# Side-chain swaps in an antibody Fv against citrate lyase acyl carrier protein

The target is a bacterial citrate lyase acyl carrier protein: MELKKPAAAGTMESSDVMVTMCPNPGGGIQIELDSDVKAIFGRAIERTARDVLEEFGVKDALVRMVDKGALDFTIRARVQCAICRSAEVRYDWAKEDPCDRI

The starting antibody Fv is: VH: QVQLVQSGAEVKKPGASVKVSCKGSGYTFTDYQMHWVRQAPGQRLEWIGEINPKNGETKYNQKFKGRVTLTVDISASTAYMELSSLRSEDTAVYYCARLDFVRRLDIWGQGTLVTVSS VL: DVVMTQSPLSLPVTPGEPASISCRSSQSVRYFPELDYLNWYLQKPGQSPQLLIYGGSWRESGVPDRFSGSGSGTDFTLKISRVEAEDVGVYYCMQAMKTPFTFGQGTKVEIK

The two are predicted to dock like this:
């Protein structure tokens, strides 16, 4: 799956993560993480994001994450939403909307 | 589709207040910040402030400190800008514009001319 | 505040010819690689501004491909490869990196 345009998902609110994503053809996955808990959880947060990118078949992406204490399932949902928005792929949100609002 | 429709032109005297409305349609109103921008005759565009309709949080351009109030009515999908203590230099076209999460003002209202004359 | 400086301020053009507008910011508006919080707008006579380019170089949906944005950090350029009569109006760059959001002076493009 190839990313086509800049996109973002999530908020800067407590217990949320803002995920911004851009195409990076040939550059692989590059993640910038800003988190108050980076020293303890930074590797786990990045691994969760990389896992979601891999699950969607994204090989190249520039990603910035601003984490305000998001749980793993929230991180997954925001990364999924940012991927779908950036790749211009429609996802079935009938059960749950993983893209939070501002 | 996605539209921002503003209230009509206003003529005010110095010292009065004006309240401009901006109704959003065709999208989920609480998903996007609403921004306000003005343009005096022959001048550049000037940012007034922003409001997050989900929680009511605002930021204002310091130039307008104490004179501008931004509010929303979620049930009416409508944002409001109130500017008080009007001066002749406040004569301008006032725009609302929607900000998305990659920080583009993608949809603009048609503008509201506010004329302040003595 | 971030000061945005456009050049030229007036740009008379012949239809079919290229045009180029420069925008410089007093501070970096880069959020991260390939995304600068720098947008370009066209305000046609009697109309509200319309978005052409966002993120420094990304074309808004429905904008003709004769419009392109380039640059990064503090120096940005809007190019029109072949100017058409409908392209007349005032072009503004805007930074959205820091509040207050600020606009350039505008570049008035008109047919000569």
């Amino acid at each position: 799956m190839e990313l086509k345009k800049p996109a973002a998902a999530g908020t800067m609110e407590s217990s949320d993560v803002m995920v911004t994503m851009c195409p990076n053809p040939g550059g692989g996955i590059q993640i910038e993480l800003d988190s108050d808990v980076k020293a303890i959880f930074g590797r786990a947060i990045e691994r969760t994001a990389r896992d979601v990118l891999e699950e969607f078949g994204v090989k190249d992406a520039l990603v910035r994450m601003v984490d305000k204490g998001a749980l793993d399932f929230t991180i997954r949902a925001r990364v999924q939403c940012a991927i779908c928005r950036s790749a211009e792929v429609r996802y079935d949100w009938a059960k749950e909307d993983p893209c939070d609002r501002i | 589709q996605v539209q921002l429709v503003q209230s009509g032109a206003e003529v005010k005297k110095p010292g009065a207040s004006v309240k401009v409305s901006c109704k959003g349609s065709g999208y989920t109103f609480t998903d996007y910040q609403m921004h306000w921008v003005r343009q005096a005759p022959g001048q550049r565009l000037e940012w007034i402030g922003e409001i997050n309709p989900k929680n009511g949080e605002t930021k204002y351009n310091q130039k307008f400190k104490g004179r501008v109030t931004l509010t929303v009515d979620i049930s009416a999908s409508t944002a409001y800008m109130e500017l008080s203590s009007l001066r002749s230099e406040d004569t301008a076209v006032y725009y609302c514009a929607r900000l998305d999460f990659v920080r583009r003002l993608d949809i603009w209202g048609q503008g509201t001319l506010v004329t302040v004359s003595s | 505040d971030v000061v945005m400086t456009q050049s030229p301020l007036s740009l008379p053009v012949t239809p079919g010819e290229p045009a180029s507008i420069s925008c410089r910011s007093s501070q970096s508006v880069r959020y991260f690689p390939e995304l600068d919080y720098l947008n370009w707008y066209l305000q046609k006579p009697g109309q509200s501004p319309q978005l052409l380019i966002y993120g420094g170089s990304w074309r808004e949906s429905g904008v003709p491909d004769r419009f392109s944005g380039s640059g990064s950090g503090t120096d940005f350029t809007l190019k029109i490869s072949r100017v058409e009569a409908e392209d007349v109006g005032v072009y503004y760059c805007m930074q959205a990196m820091k509040t207050p959001f600020t606009f350039g002076q505008g570049t008035k493009v008109e047919i000569k």

Binder residues carry H: or L: for the heavy or light chain, and target residues have no prefix. Numbering is sequential along each chain and follows no antibody scheme.

The site spans target strands and adjoining loops. In CDR-L1, L:Y31, L:F32 and L:E34 cover strand residues T20, C22, L62 and R64, while L:L35, L:Y54 and L:W58 gather around loop residue P6. In CDR-H3, H:V102 meets P6 and A7, and H:F101 meets A8 and the helical R85. All structures and binding effects here come from computation, not experiment.

## Trial 1: H:T30→Y / H:F101→I / L:Y31→R

With H:T30→Y / H:F101→I / L:Y31→R, the design scores far below the start. Originally, H:T30 makes no lasting contact, H:F101 touches A8 and R85, and L:Y31 lies against T20 and R64, with a backbone hydrogen bond to the latter. The variant cannot be placed reliably. An arginine beside R64 may be repelled, but no swap is isolated.

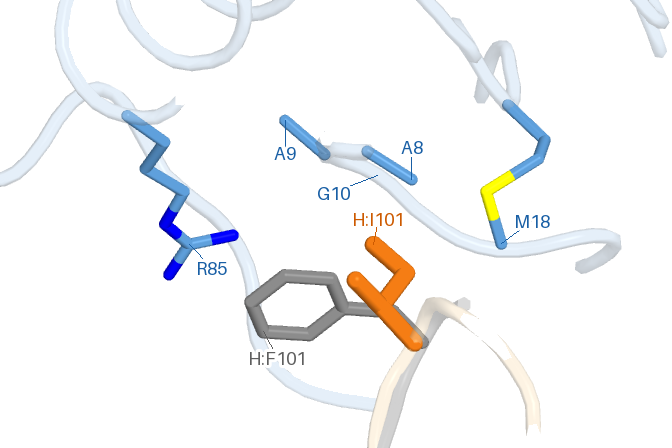
H:F101→I is overlaid on the earlier pose near A8 and R85, with the old side chain gray, the new one orange and target residues blue. Throughout, dashed lines are the polar contacts of just the one model drawn; a bond that most other predictions lack is treated as absent in the text.

## Trial 2: H:T30→I / L:F32→Y / L:Y54→W

By the model, H:T30→I / L:F32→Y / L:Y54→W is far less likely to bind than the start. L:F32 ordinarily sits among T20, C22, L62 and R64, and framework residue L:Y54 rests on P6. An added hydroxyl or a larger ring could crowd these sites, although the new pose is too uncertain to tell.

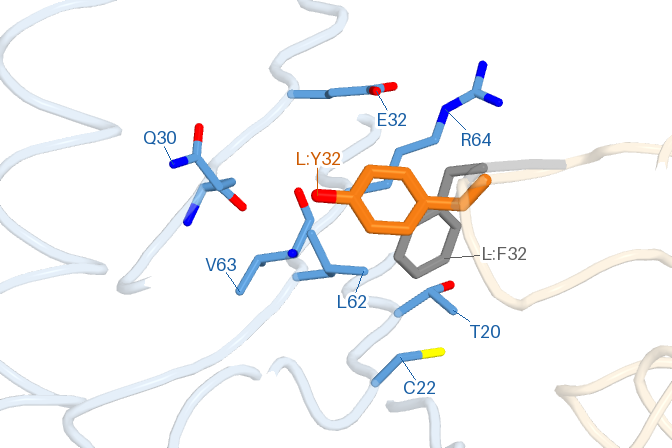
L:F32→Y is overlaid on the earlier pose beside T20, C22, L62 and R64.

## Trial 3: L:F32→V

L:F32→V alone scores far below the start. No dependable pose remains. Valine is hydrophobic but short and branched, so it probably cannot span the strand surface from T20 and C22 to L62 and R64 as phenylalanine does.

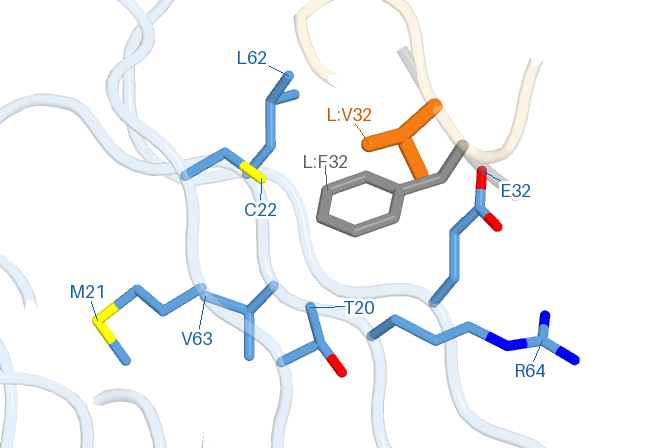
L:F32→V is shown with T20, C22, L62 and R64.

## Trial 4: H:F101→E

H:F101→E scores far above the start and becomes the running best. Glutamate keeps the A8 contact but gives up the ring's contact with R85, and L:L35 loses C22. An acid may suit the neighborhood of a positive arginine, but no salt bridge appears in this structure, so the contacts leave the gain unexplained.

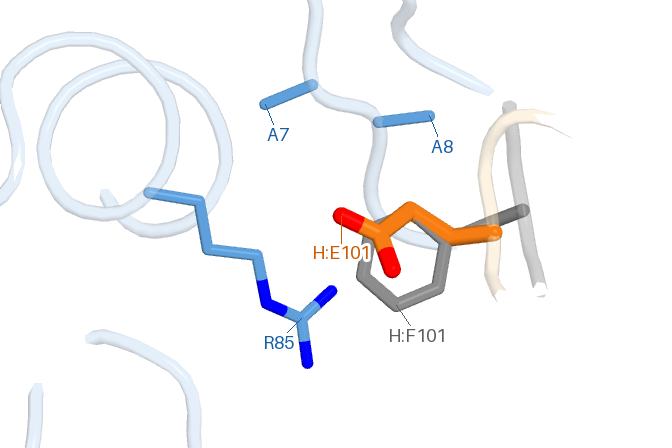
H:F101→E is shown with A7, A8 and R85.

## Trial 5: L:Y54→Q

Adding L:Y54→Q makes the design less likely to bind, by the model. Tyrosine rests against P6, whereas glutamine only grazes K5 and P6. Aromatic rings pair well with proline, and that loss apparently outweighs a new backbone hydrogen bond between H:D31 and R101 and the return of L:L35 to C22.

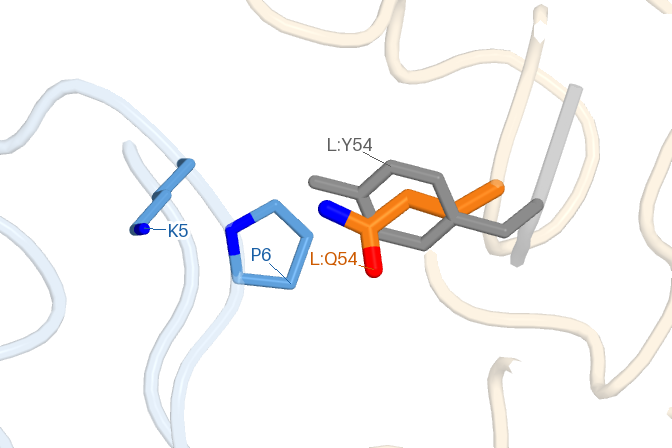
L:Y54→Q appears beside K5 and P6.

## Trial 6: L:Y31→G / L:F32→Y / L:E34→R

Together, L:Y31→G / L:F32→Y / L:E34→R score far below the running best. L:G31 retains neither the packing nor the hydrogen bond of tyrosine. L:Y32 keeps R64 and meets target E32 but leaves T20, C22 and L62, and L:R34 merely brushes L62, where glutamate packed. CDR-L1 seems to lose much of its hold on the strands.

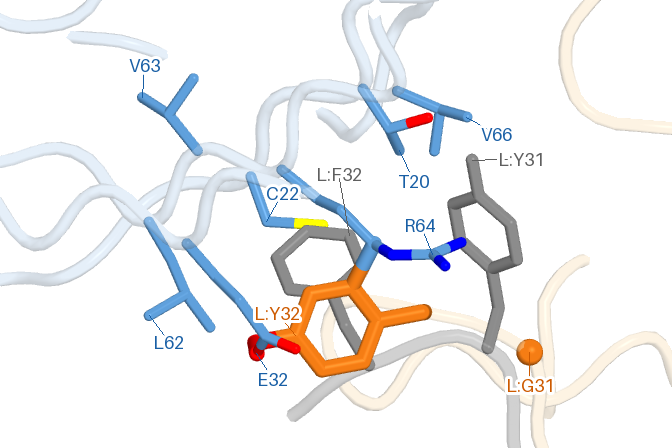
L:F32→Y and L:Y31→G appear with target T20, C22, E32, L62 and R64.

## Trial 7: L:Y31→S

The single swap L:Y31→S scores below the running best. Serine preserves the backbone hydrogen bond to R64 but not the packing against T20 and R64. This suggests that the tyrosine side chain contributes beyond what the backbone supplies.

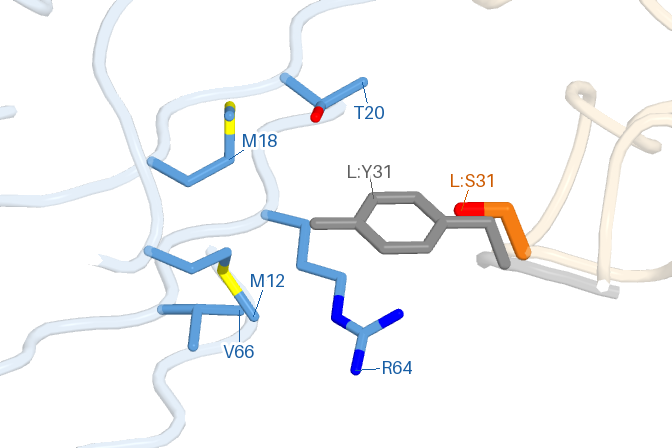
L:Y31→S is shown near M18, T20, R64 and V66.

## Trial 8: L:Y31→D / L:F32→V / L:W58→R

The model finds L:Y31→D / L:F32→V / L:W58→R far less likely to bind than the running best. Two rings leave the strands, the CDR-L2 tryptophan leaves P6 and P23, and no reliable pose emerges. The valine, already damaging alone, may account for much of the drop.

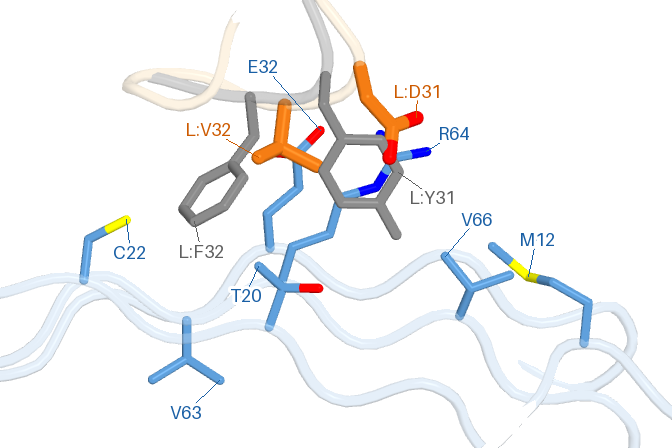
L:F32→V and L:Y31→D are overlaid on the earlier pose near T20, C22 and R64.

## Trial 9: L:Y31→E / L:Y54→I / L:W58→Y

The combination L:Y31→E / L:Y54→I / L:W58→Y scores far below the running best. Its placement is too uncertain to assign contacts. It removes one tyrosine from T20 and R64 and another from P6, and since replacing either alone is unfavorable, the losses plausibly add up.

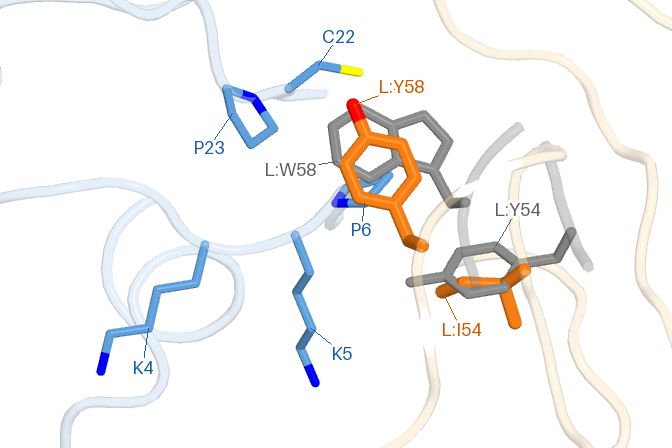
L:W58→Y and L:Y54→I appear with K5, P6 and P23.

## Trial 10: L:Y31→D / L:E34→M / L:W58→Y

With L:Y31→D / L:E34→M / L:W58→Y, binding is far less likely than for the running best, by the model. L:D31 forms a salt bridge with R64, as does H:E101 with R85. L:M34 reaches beyond L62 to C22 and R64, and L:Y58 adds K5 to P6 and P23. However, the packing and backbone hydrogen bond of L:Y31 disappear, and L:F32 trades T20 and C22 for target E32. The new contacts appear to be poor substitutes for the original fit on the strands.

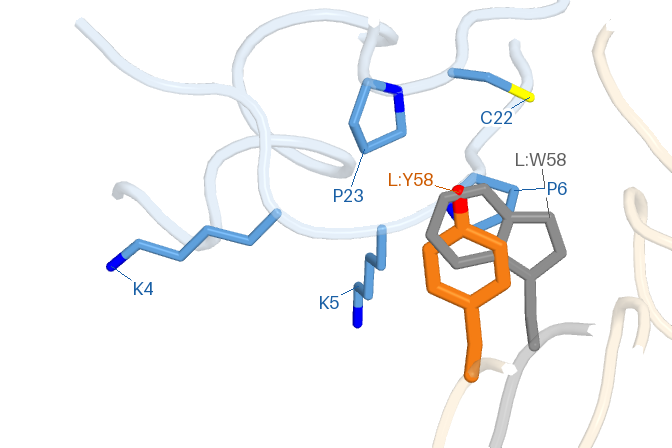
L:W58→Y is shown beside K5, P6 and P23.

## Trial 11: L:E34→G

L:E34→G scores above the running best and is carried forward with H:F101→E. Glutamate lies against L62, while glycine only skims C22 and L62. Reduced contact does not itself explain the gain. Glycine may remove a charge from a nonpolar patch or let the loop settle more easily.

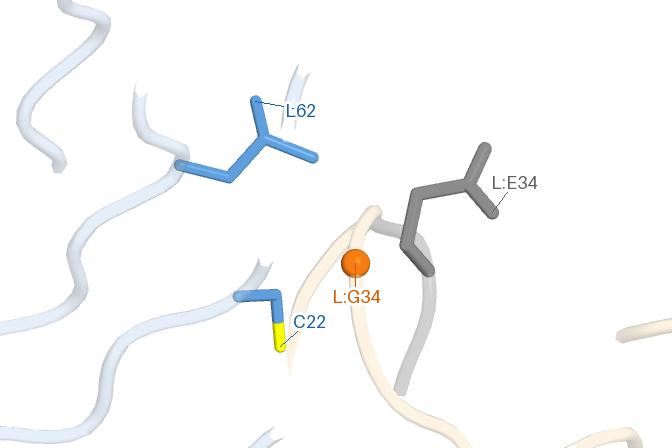
L:E34→G is shown with C22 and L62.

## Trial 12: H:Y32→H / H:N52→T / L:F32→M

By the model, H:Y32→H / H:N52→T / L:F32→M is more likely to bind, and all three swaps join the running best. H:Y32 in CDR-H1 grazes R101 and I102, and H:N52 in CDR-H2 rests on I102, but neither replacement keeps a steady contact. L:M32 covers T20, C22, L62, V63 and R64, just as phenylalanine does in the preceding design. Long, flexible methionine seems to fit this surface, though the gain cannot be assigned to any one swap.

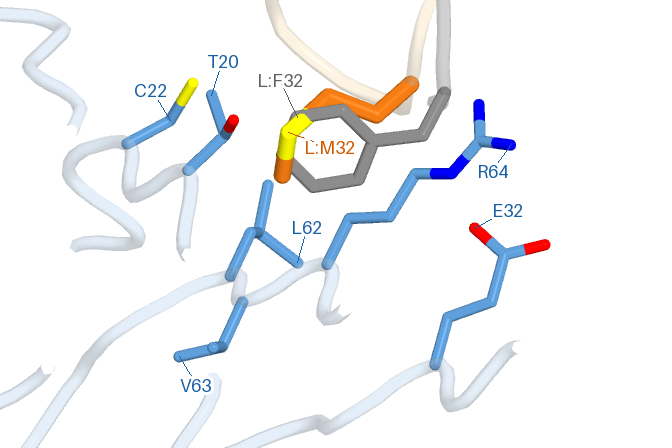
L:F32→M appears among T20, C22, L62, V63 and R64.

## Trial 13: H:V102→T

H:V102→T scores below the running best. Threonine keeps valine's contacts with P6 and A7, and H:E101 gains A7, so lost contact is not an evident cause. Because the shapes are similar, the cost may come from placing a hydroxyl against nonpolar residues.

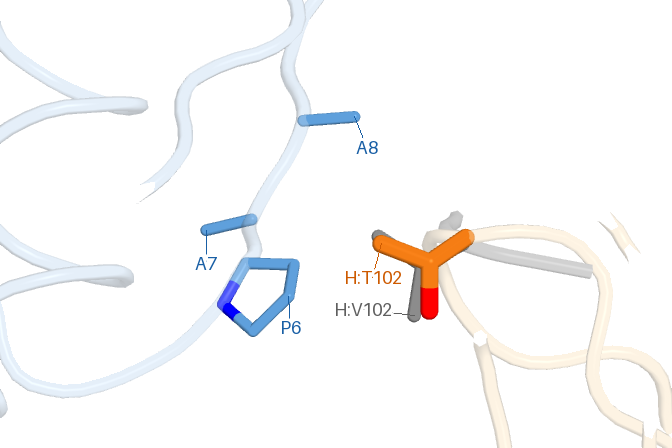
H:V102→T is shown with P6, A7 and A8.

## Trial 14: H:E101→L / L:Y31→D / L:W58→Y

The design bearing H:E101→L / L:Y31→D / L:W58→Y scores far below the running best. H:L101 adds A9 to the A8 contact but lacks the charge, and L:Y58 keeps K5 and P6 but loses P23. L:D31 again exchanges packing and a backbone hydrogen bond for a salt bridge with R64. Any of these could contribute.

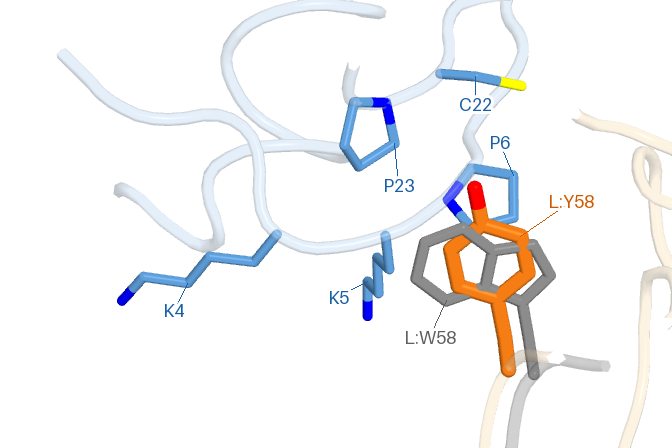
L:W58→Y appears near K5, P6 and P23.

## Trial 15: L:W58→Y

On its own, L:W58→Y scores about level with the running best and is not carried forward. Tyrosine loses K5 but still covers P6 and P23, so a smaller ring seems sufficient. The drops in trials 9, 10 and 14 therefore probably owe more to the accompanying swaps.

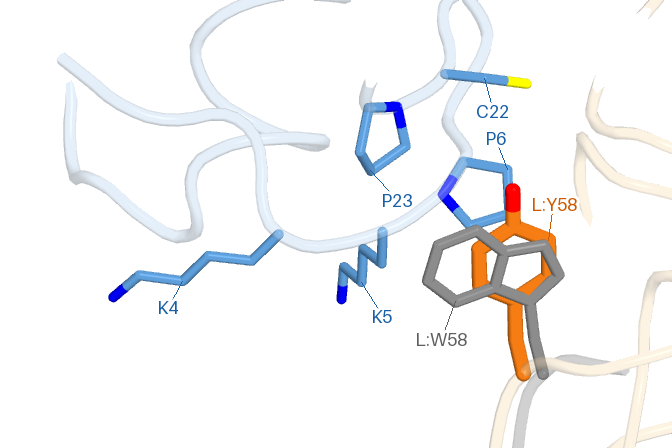
L:W58→Y is shown with K4, K5, P6, C22 and P23.

## The final design and the target's preferences

The best design overall comes from trial 12 and carries H:Y32→H / H:N52→T / H:F101→E / L:F32→M / L:E34→G. It scores far above the start, and its interface is predicted with confidence.

Its sequence is: VH: QVQLVQSGAEVKKPGASVKVSCKGSGYTFTDHQMHWVRQAPGQRLEWIGEITPKNGETKYNQKFKGRVTLTVDISASTAYMELSSLRSEDTAVYYCARLDEVRRLDIWGQGTLVTVSS VL: DVVMTQSPLSLPVTPGEPASISCRSSQSVRYMPGLDYLNWYLQKPGQSPQLLIYGGSWRESGVPDRFSGSGSGTDFTLKISRVEAEDVGVYYCMQAMKTPFTFGQGTKVEIK

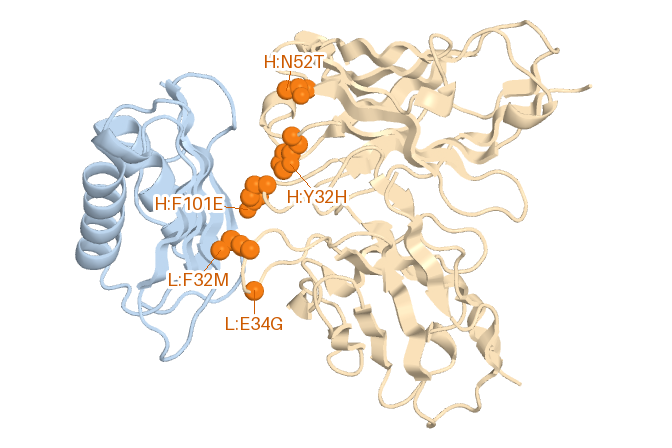
The final complex shows the target in pale blue, the binder in pale orange and side chains that differ from the start as orange spheres.

On the strand surface formed by T20, C22, L62 and R64, the predictions favor tyrosine at L:31, with its backbone hydrogen bond, and a large nonpolar residue at L:32, either methionine or phenylalanine. Glycine is preferred to glutamate at nearby L:34. Around P6, they favor tyrosine at L:54, tryptophan or tyrosine at L:58, and nonpolar valine at H:102. Beside A8, glutamate at H:101 is strongly preferred to phenylalanine.

The predictions argue against shortening L:31 or L:32, replacing the L:54 ring with a polar chain, or adding a hydroxyl at H:102. Every variant that trades the L:31 tyrosine for a charged residue fares poorly, even with a salt bridge to R64, although each also carries other swaps.